Scientist: The target is a calcium-binding protein from Bacillaceae: MLNITKDLTDEFDIGRNWISIIQESVTFPFKAEVGDWQEWGSPVQEGDQVKVHRIDDFYDNLYGLIVNTRLGRKKYHLPLVDLEPIDLSKEQAAVIDDYKVWFSNR

The starting binder is a nanobody, numbered sequentially rather than by an antibody scheme: EVQLVESGGGQVETGGSLRLSCQASGSLSSLQFVAWFRQRPGKEREFVATIEIIDGSTTYGSSVKGRFTISRDNAKSTVYLQMNSLKPEDTAVYYCYAWQRFRVSWGQGTQVTVSS

Predicted starting complex, target first:
């Protein structure tokens, strides 16, 4: 099936490729700290520590990759760009950082 | 939290059109984005389309781009998926998905069947 706008550089296709790369390269679950600014009234705040269980099979053009996390007993789906891994190896954390750099410049 | 109810599914011939509706239990303005996903027989659930509530921008999966249109009616708290030029491979259960303050809500799904 050909789409006249089909392009391997499509942001959505690239974002989906990042899901595969991260799933293959990063050990789940991992711990992360909520960094960077959070929206007014957010149920999670800067400095909260979450356990990241998996990436949702979804890429959003405003929020990027969304990860399934737990803060205590509560489940939250958070933008990966808002999280700083705590307990990943240097090599695994670099994969997350590479994604964030790509998302920042997309 | 927010409840989502899909409707508009059914049977249609190849080349036909359908419009799906997803009605939210509260104002759309309380949501950050709404999306449609689908699950084709024997396949994993896959992304179809997104609409960002704050600015109305949209994104489409490559297999539906140019054929499907996501839109909204804020007054009715409803998001639509207009599906044109339907193909047998579009046969799936279509799910509405909303992201609200980092929580996800799914609808129960509506079946779309495209016959050859």
């Amino acid at each position: 099936m050909l789409n006249i706008t089909k392009d391997l550089t499509d942001e959505f296709d690239i974002g989906r490729n990042w899901i595969s790369i991260i799933q293959e390269s990063v050990t789940f679950p991992f711990k992360a700290e909520v960094g960077d600014w959070q929206e007014w009234g957010s149920p999670v705040q800067e400095g909260d520590q979450v356990k990241v269980h998996r990436i949702d099979d979804f890429y959003d053009n405003l929020y990027g990759l969304i990860v399934n996390t737990r803060l205590g007993r509560k489940k939250y789906h958070l933008p990966l760009v808002d999280l700083e891994p705590i307990d990943l190896s240097k090599e695994q954390a670099a994969v997350i950082d590479d994604y964030k750099v790509w998302f920042s410049n997309r | 939290e927010v409840q989502l109810v899909e409707s508009g599914g059914g049977q249609v011939e190849t080349g036909g059109s359908l419009r799906l509706s997803c009605q939210a239990s509260g104002s759309l303005s309380s949501l950050q984005f709404v999306a449609w996903f689908r699950q084709r027989p024997g396949k994993e659930r896959e992304f179809v389309a997104t609409i960002e509530i704050i600015d109305g921008s949209t994104t489409y999966g490559s297999s539906v781009k140019g054929r499907f249109t996501i839109s909204r009616d804020n007054a009715k708290s409803t998001v639509y998926l207009q599906m044109n030029s339907l193909k047998p491979e579009d046969t799936a259960v279509y799910y509405c998905y909303a992201w609200q303050r980092f929580r996800v809500s799914w609808g129960q799904g509506t079946q779309v069947t495209v016959s050859s």

How does it sit?

Colleague: Its CDR3 lies along the target strand from Tyr76 to Pro79. Binder Phe33, Phe37 and Phe47 gather around target Phe58, in a loop that also carries Asp60, Asn61 and Tyr63. All structures and changes in binding here are computer predictions, not lab measurements.

Scientist: What does p.Gln32Met/p.Glu52Val do?

Colleague: It is far less likely to bind, by the model. In CDR1, Gln32 rests against target Tyr63; in CDR2, Glu52 touches target Leu62, near the like-charged Asp60. Hydrophobic replacements may suit this partly polar loop poorly, but no reliable pose emerges to check that.

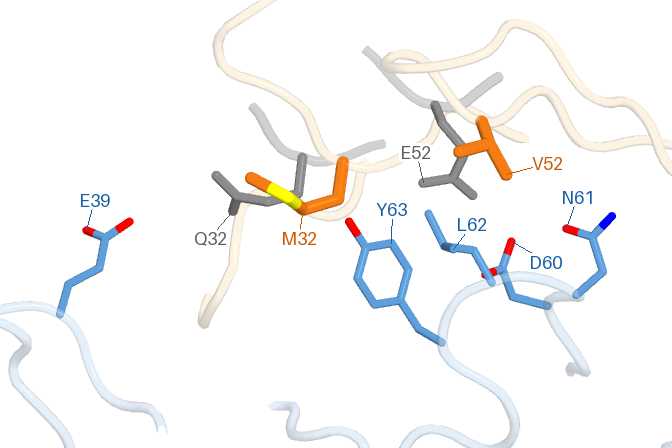
Close-up of p.Gln32Met/p.Glu52Val near target Asp60, Leu62 and Tyr63, with old side chains gray, new ones orange and target residues blue. In every panel, a dashed line is a polar contact in that particular model; only those that persist from model to model count as bonds in the text.

Scientist: And p.Gln32Ser/p.Phe33Ser/p.Trp99Tyr/p.Phe102Pro?

Colleague: It comes out far ahead in the prediction and becomes the parent, the design that later swaps build on. Both CDR1 serines add hydrogen bonds to target Asp60, whose carboxylate suits small hydroxyl donors. In CDR3, Tyr99 and Pro102 touch fewer residues than their bulkier predecessors but keep the hydrogen bonds to target His77's backbone. Binder Ala35 and Thr50 now reach target Phe58, suggesting a closer fit, though no single swap can take the credit.

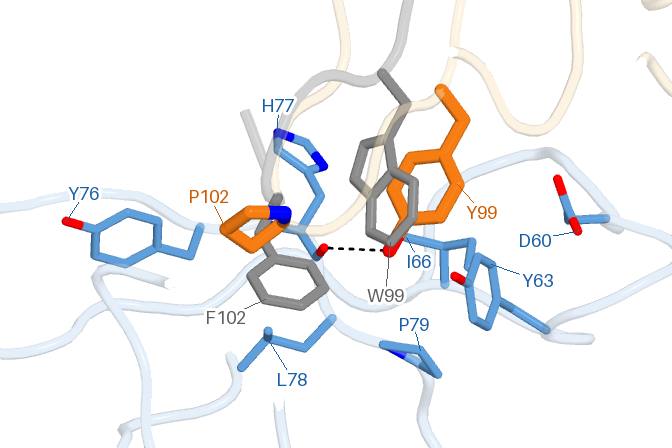
Close-up of p.Trp99Tyr/p.Phe102Pro with target Tyr63, Ile66, Tyr76 and His77.

Scientist: What about p.Tyr99Phe?

Colleague: The predicted effect is about neutral, so Tyr99 stays. Phenylalanine loses the hydrogen bond to target His77's backbone, but still lies against Tyr63, Ile66 and His77, and also touches Asp60. The ring seems to matter more than the hydroxyl.

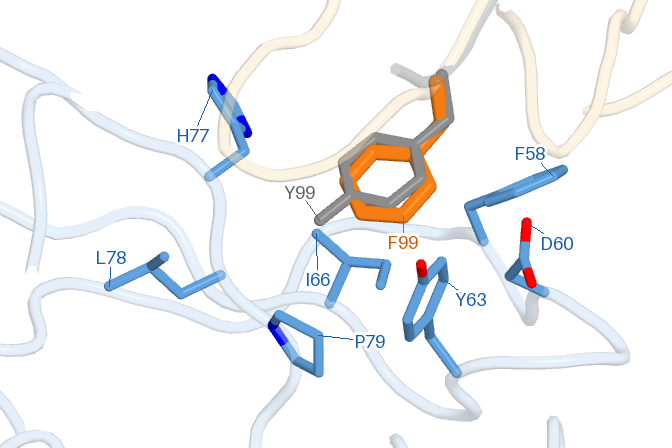
Close-up of p.Tyr99Phe with target Asp60, Tyr63, Ile66 and His77.

Scientist: And p.Tyr99Leu?

Colleague: It underperforms badly in silico, with no dependable placement. Leucine is hydrophobic but shorter and branched, so the patch formed by target Tyr63, Ile66 and His77 probably needs a broad aromatic face.

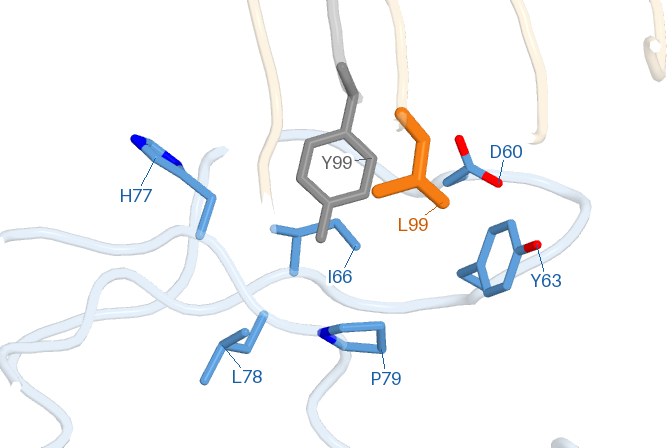
Close-up of p.Tyr99Leu with target Tyr63, Ile66 and His77.

Scientist: How does p.Thr59Pro fare?

Colleague: The modelled interaction gets stronger, and this becomes the parent. Like threonine, the CDR2 proline leans on Phe12 in a target helix. Nearby, binder Asp55 gains a hydrogen bond to target Asn61, and binder Ser57 meets target Leu8. Proline's restricted backbone may hold the loop in a helpful shape.

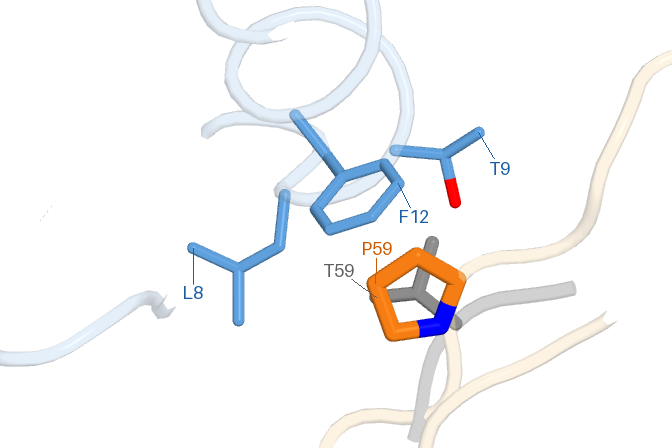
Close-up of p.Thr59Pro with target Leu8, Thr9 and Phe12.

Scientist: What of p.Ser32Ile/p.Pro59Lys/p.Arg101His/p.Val104Phe?

Colleague: It comes out behind in the prediction. The binder shifts, Lys59 pairs with target Glu11, and Phe104 in CDR3 spreads onto target Phe58 and Ile66. However, both serine bonds to target Asp60 vanish. His101, also in CDR3, trades arginine's salt bridges with target Glu39 and Asp82 for a hydrogen bond to Gln38. The new contacts apparently cannot repay those losses.

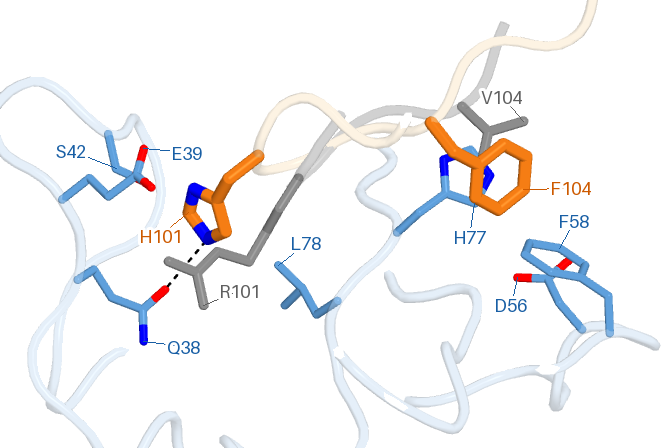
Close-up of p.Arg101His/p.Val104Phe with target Gln38, Glu39, Phe58 and His77.

Scientist: And p.Glu52His/p.Arg101Leu?

Colleague: The predicted effect is strongly negative. His52 replaces a like-charge encounter with a hydrogen bond to target Asp60, but the pose moves and both CDR1 serines let go of that residue. Leu101 retains arginine's contact with target Trp37 and Pro79, yet cannot form its salt bridges.

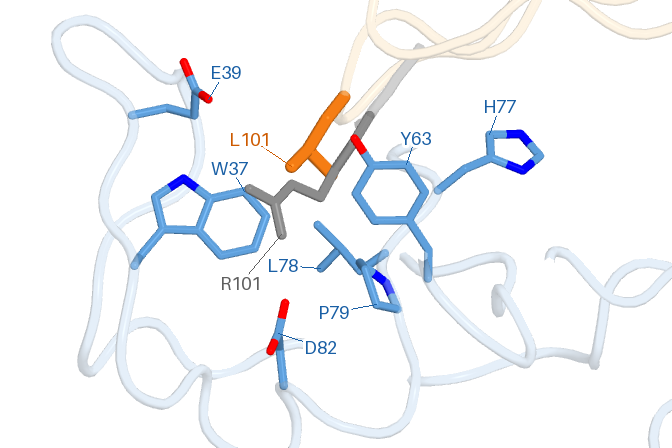
Close-up of p.Arg101Leu with target Trp37, Glu39, Pro79 and Asp82.

Scientist: What happens with p.Glu52His/p.Arg101Gln?

Colleague: The modelled interaction gets much weaker. Gln101 hydrogen-bonds to target Gln38, but the salt bridges and the serine bonds are again missing. This acidic patch plausibly favors a positive charge, although His52 is in both variants and could be responsible.

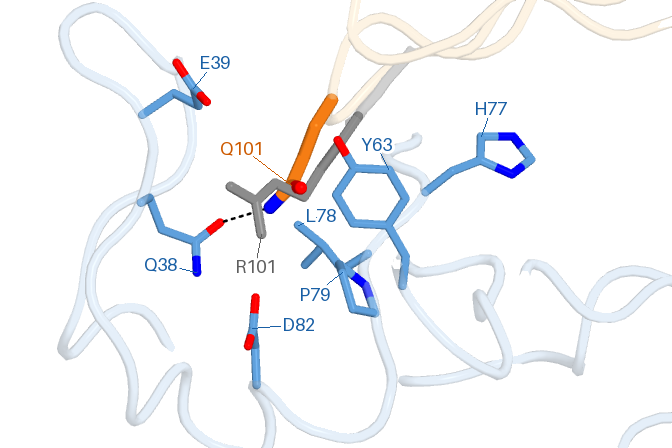
Close-up of p.Arg101Gln with target Gln38, Glu39, Pro79 and Asp82.

Scientist: How about p.Ser33Lys/p.Tyr97Val?

Colleague: By the model, it is much less likely to bind, and its position is uncertain. In the parent, Ser33 and CDR3's Tyr97 both touch target Phe58. Lysine might complement target Asp60 in charge but be too long for the space, while valine may fall short of Phe58.

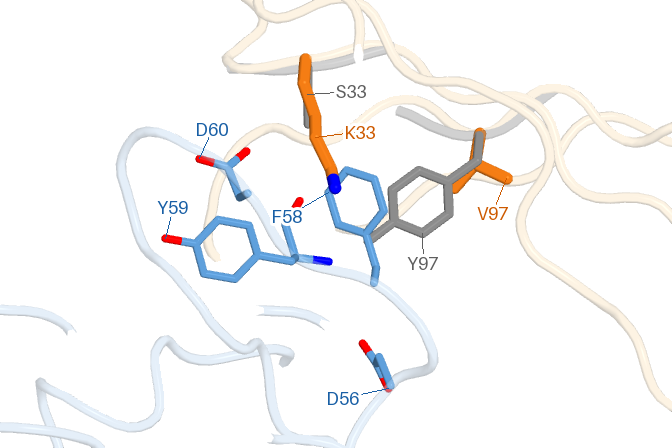
Close-up of p.Ser33Lys/p.Tyr97Val laid onto the parent's pose, with target Phe58 and Asp60.

Scientist: And p.Ser32Gly/p.Ser33His/p.Asp55Glu/p.Val104Ile?

Colleague: That variant underperforms in silico. In a shifted pose, His33 still bonds to target Asp60 but leaves Phe58, which Ile104 now reaches. Gly32 and Glu55 make no lasting contact, giving up hydrogen bonds to target Asp60 and Asn61. Short polar side chains may fit this loop better.

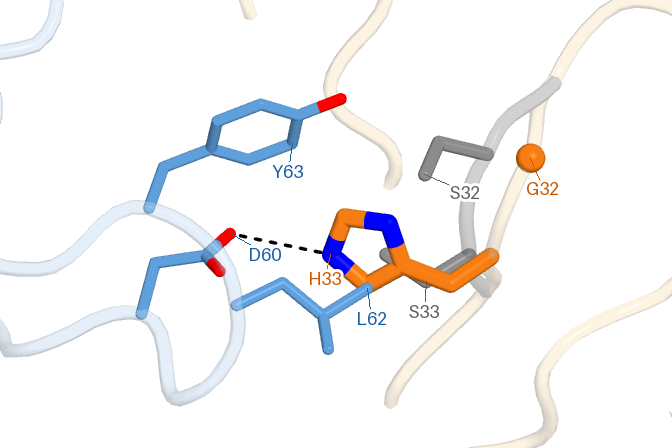
Close-up of p.Ser32Gly/p.Ser33His with target Asp60, Leu62 and Tyr63, the parent laid onto the new pose.

Scientist: What does p.Ser32Phe/p.Ser33Tyr/p.Glu52Trp/p.Tyr99Gln give?

Colleague: It comes out far behind in the prediction. The nanobody docks differently: Phe32 and Trp52 take over the target's Ile66 and His77 patch from residue 99, while Tyr33 and Gln99 bond to target Asp60. Adding three large rings while removing the one in CDR3 seems incompatible with the parent's fit.

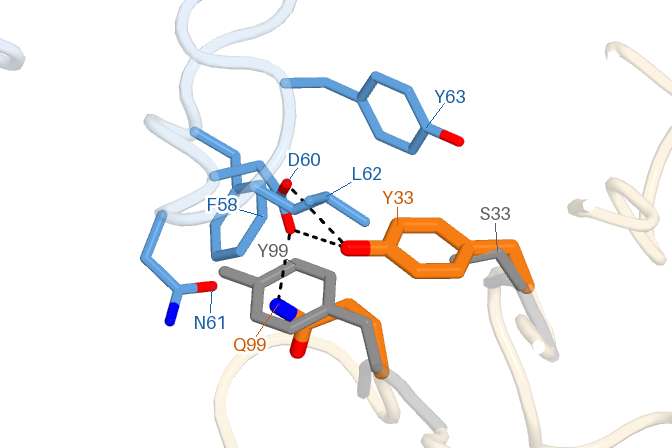
Close-up of p.Ser33Tyr/p.Tyr99Gln with target Phe58, Asp60 and Tyr63, the parent laid onto the new pose.

Scientist: And p.Glu52Tyr/p.Tyr99Phe/p.Gln100Glu/p.Pro102Phe?

Colleague: The predicted effect is negative. Tyr52 bonds to the backbone of target Tyr59 instead of Asn61, and CDR3 residue 100 has no stable contact either way. Phe99 and Phe102 both lose their links to target His77. Since Phe99 alone is neutral, loosening both may be the cost, though the other swaps could contribute.

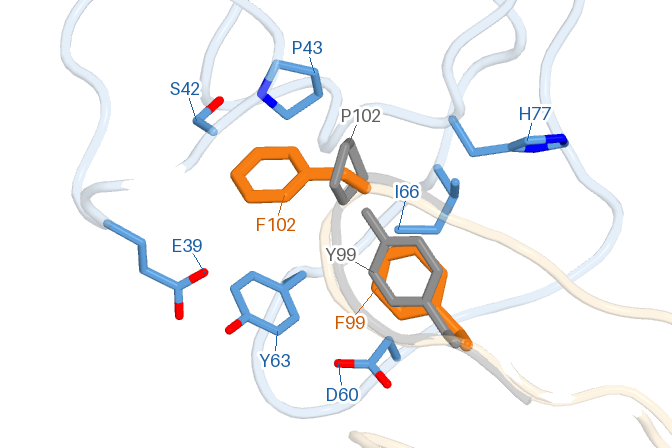
Close-up of p.Tyr99Phe/p.Pro102Phe with target Pro43, Tyr63, Ile66 and His77.

Scientist: What about p.Arg103Pro?

Colleague: The modelled interaction gets far weaker, leaving no trustworthy pose. Arg103 only grazes target Pro43, Tyr76 and His77, so its contacts don't explain this. A second consecutive proline may distort CDR3 where it pairs with the target strand.

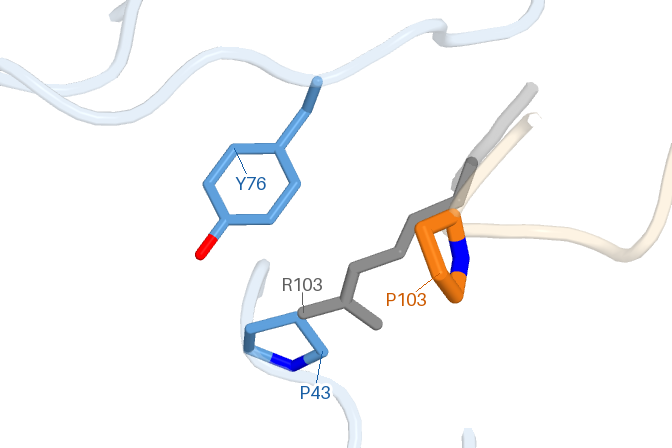
Close-up of p.Arg103Pro laid onto the parent's pose, with target Pro43 and Tyr76.

Scientist: And p.Ser32Asn/p.Tyr97Phe/p.Pro102Lys/p.Val104Ile?

Colleague: It underperforms by a wide margin in silico. Lys102 gains a salt bridge to target Glu39 and keeps the backbone bond, while Phe97 and Ile104 preserve their predecessors' contacts. But Asn32 drops the bond to target Asp60, and binder Ser33, Ala35 and Phe47 all leave target Phe58. That enclosure may matter more than an extra charge pair.

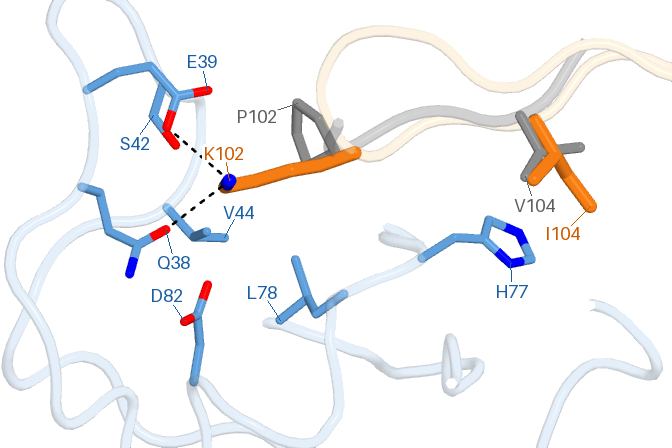
Close-up of p.Pro102Lys/p.Val104Ile with target Gln38, Glu39, His77 and Leu78.

Scientist: How does p.Glu52Gln/p.Ile54Arg do?

Colleague: It is more likely to bind, by the model, and becomes the parent. Gln52 removes the negative charge beside target Asp60, keeps the bond to Asn61's backbone and adds one to Tyr59's. Also in CDR2, Ile54 only brushes target Leu62, whereas Arg54 lies against it and hydrogen-bonds to Asn61, despite the nearby positive charge of target Arg106. Either swap, or both, could supply the gain.

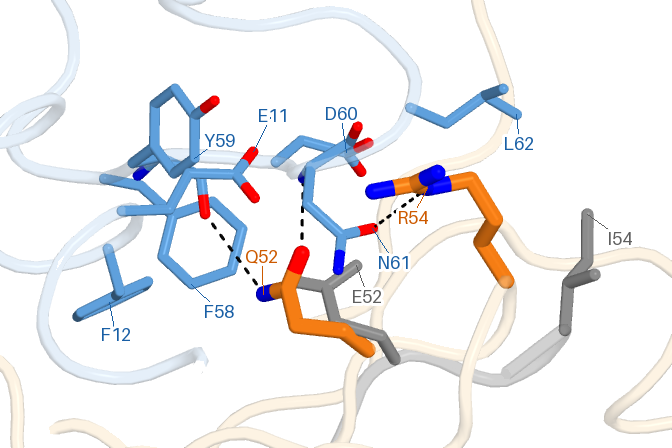
Close-up of p.Glu52Gln/p.Ile54Arg with target Tyr59, Asp60, Asn61 and Leu62.

Scientist: And p.Asp55Gly/p.Tyr99Arg?

Colleague: The predicted effect is sharply negative, with no credible pose. Glycine removes the side chain that bonds to target Asn61, and arginine puts a flexible, charged group where a ring meets target Tyr63, Ile66 and His77. This fits an aromatic preference at 99, without isolating it.

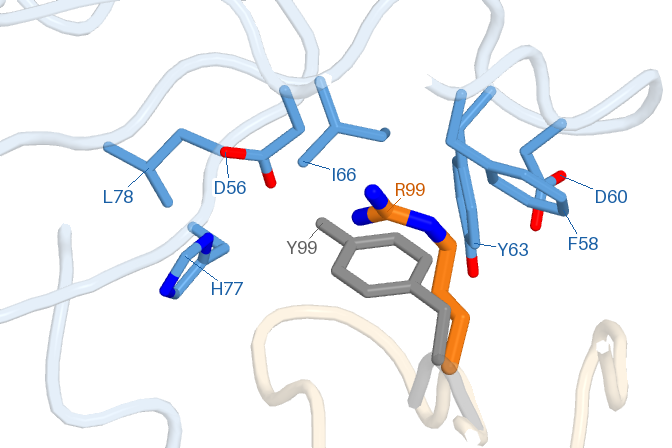
Close-up of p.Asp55Gly/p.Tyr99Arg laid onto the parent's pose, with target Tyr63, Ile66 and His77.

Scientist: Which design is best overall?

Colleague: The one carrying p.Gln32Ser/p.Phe33Ser/p.Glu52Gln/p.Ile54Arg/p.Thr59Pro/p.Trp99Tyr/p.Phe102Pro. It comes out far ahead of the start in the prediction, with a confidently modelled interface.

Its sequence is: EVQLVESGGGQVETGGSLRLSCQASGSLSSLSSVAWFRQRPGKEREFVATIQIRDGSTPYGSSVKGRFTISRDNAKSTVYLQMNSLKPEDTAVYYCYAYQRPRVSWGQGTQVTVSS

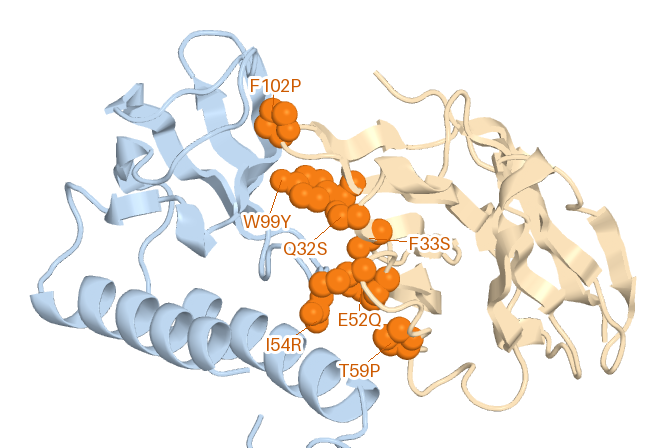
The whole final complex, with the target pale blue, the binder pale orange and side chains that differ from the start as orange spheres.

Scientist: So what does this target want from a binder?

Colleague: The predictions favor enclosing target Phe58 with binder Ala35, Phe37, Phe47, Thr50 and Tyr97, while small donors at binder 32 and 33 meet target Asp60. In CDR2, they favor Gln52, Arg54 and Asp55 hydrogen-bonding around target Asn61, and Pro59 against target Phe12. In CDR3, they favor an aromatic ring at 99, arginine at 101 facing target Asp82, and Pro102 pairing its backbone with target His77.

The clearest things to avoid are leucine at 99 and proline at 103. Bulk at 32 and 33, loss of the charge at 101, and new contacts bought at the expense of target Phe58 or Asp60 also look unfavorable, though that evidence comes from combined swaps.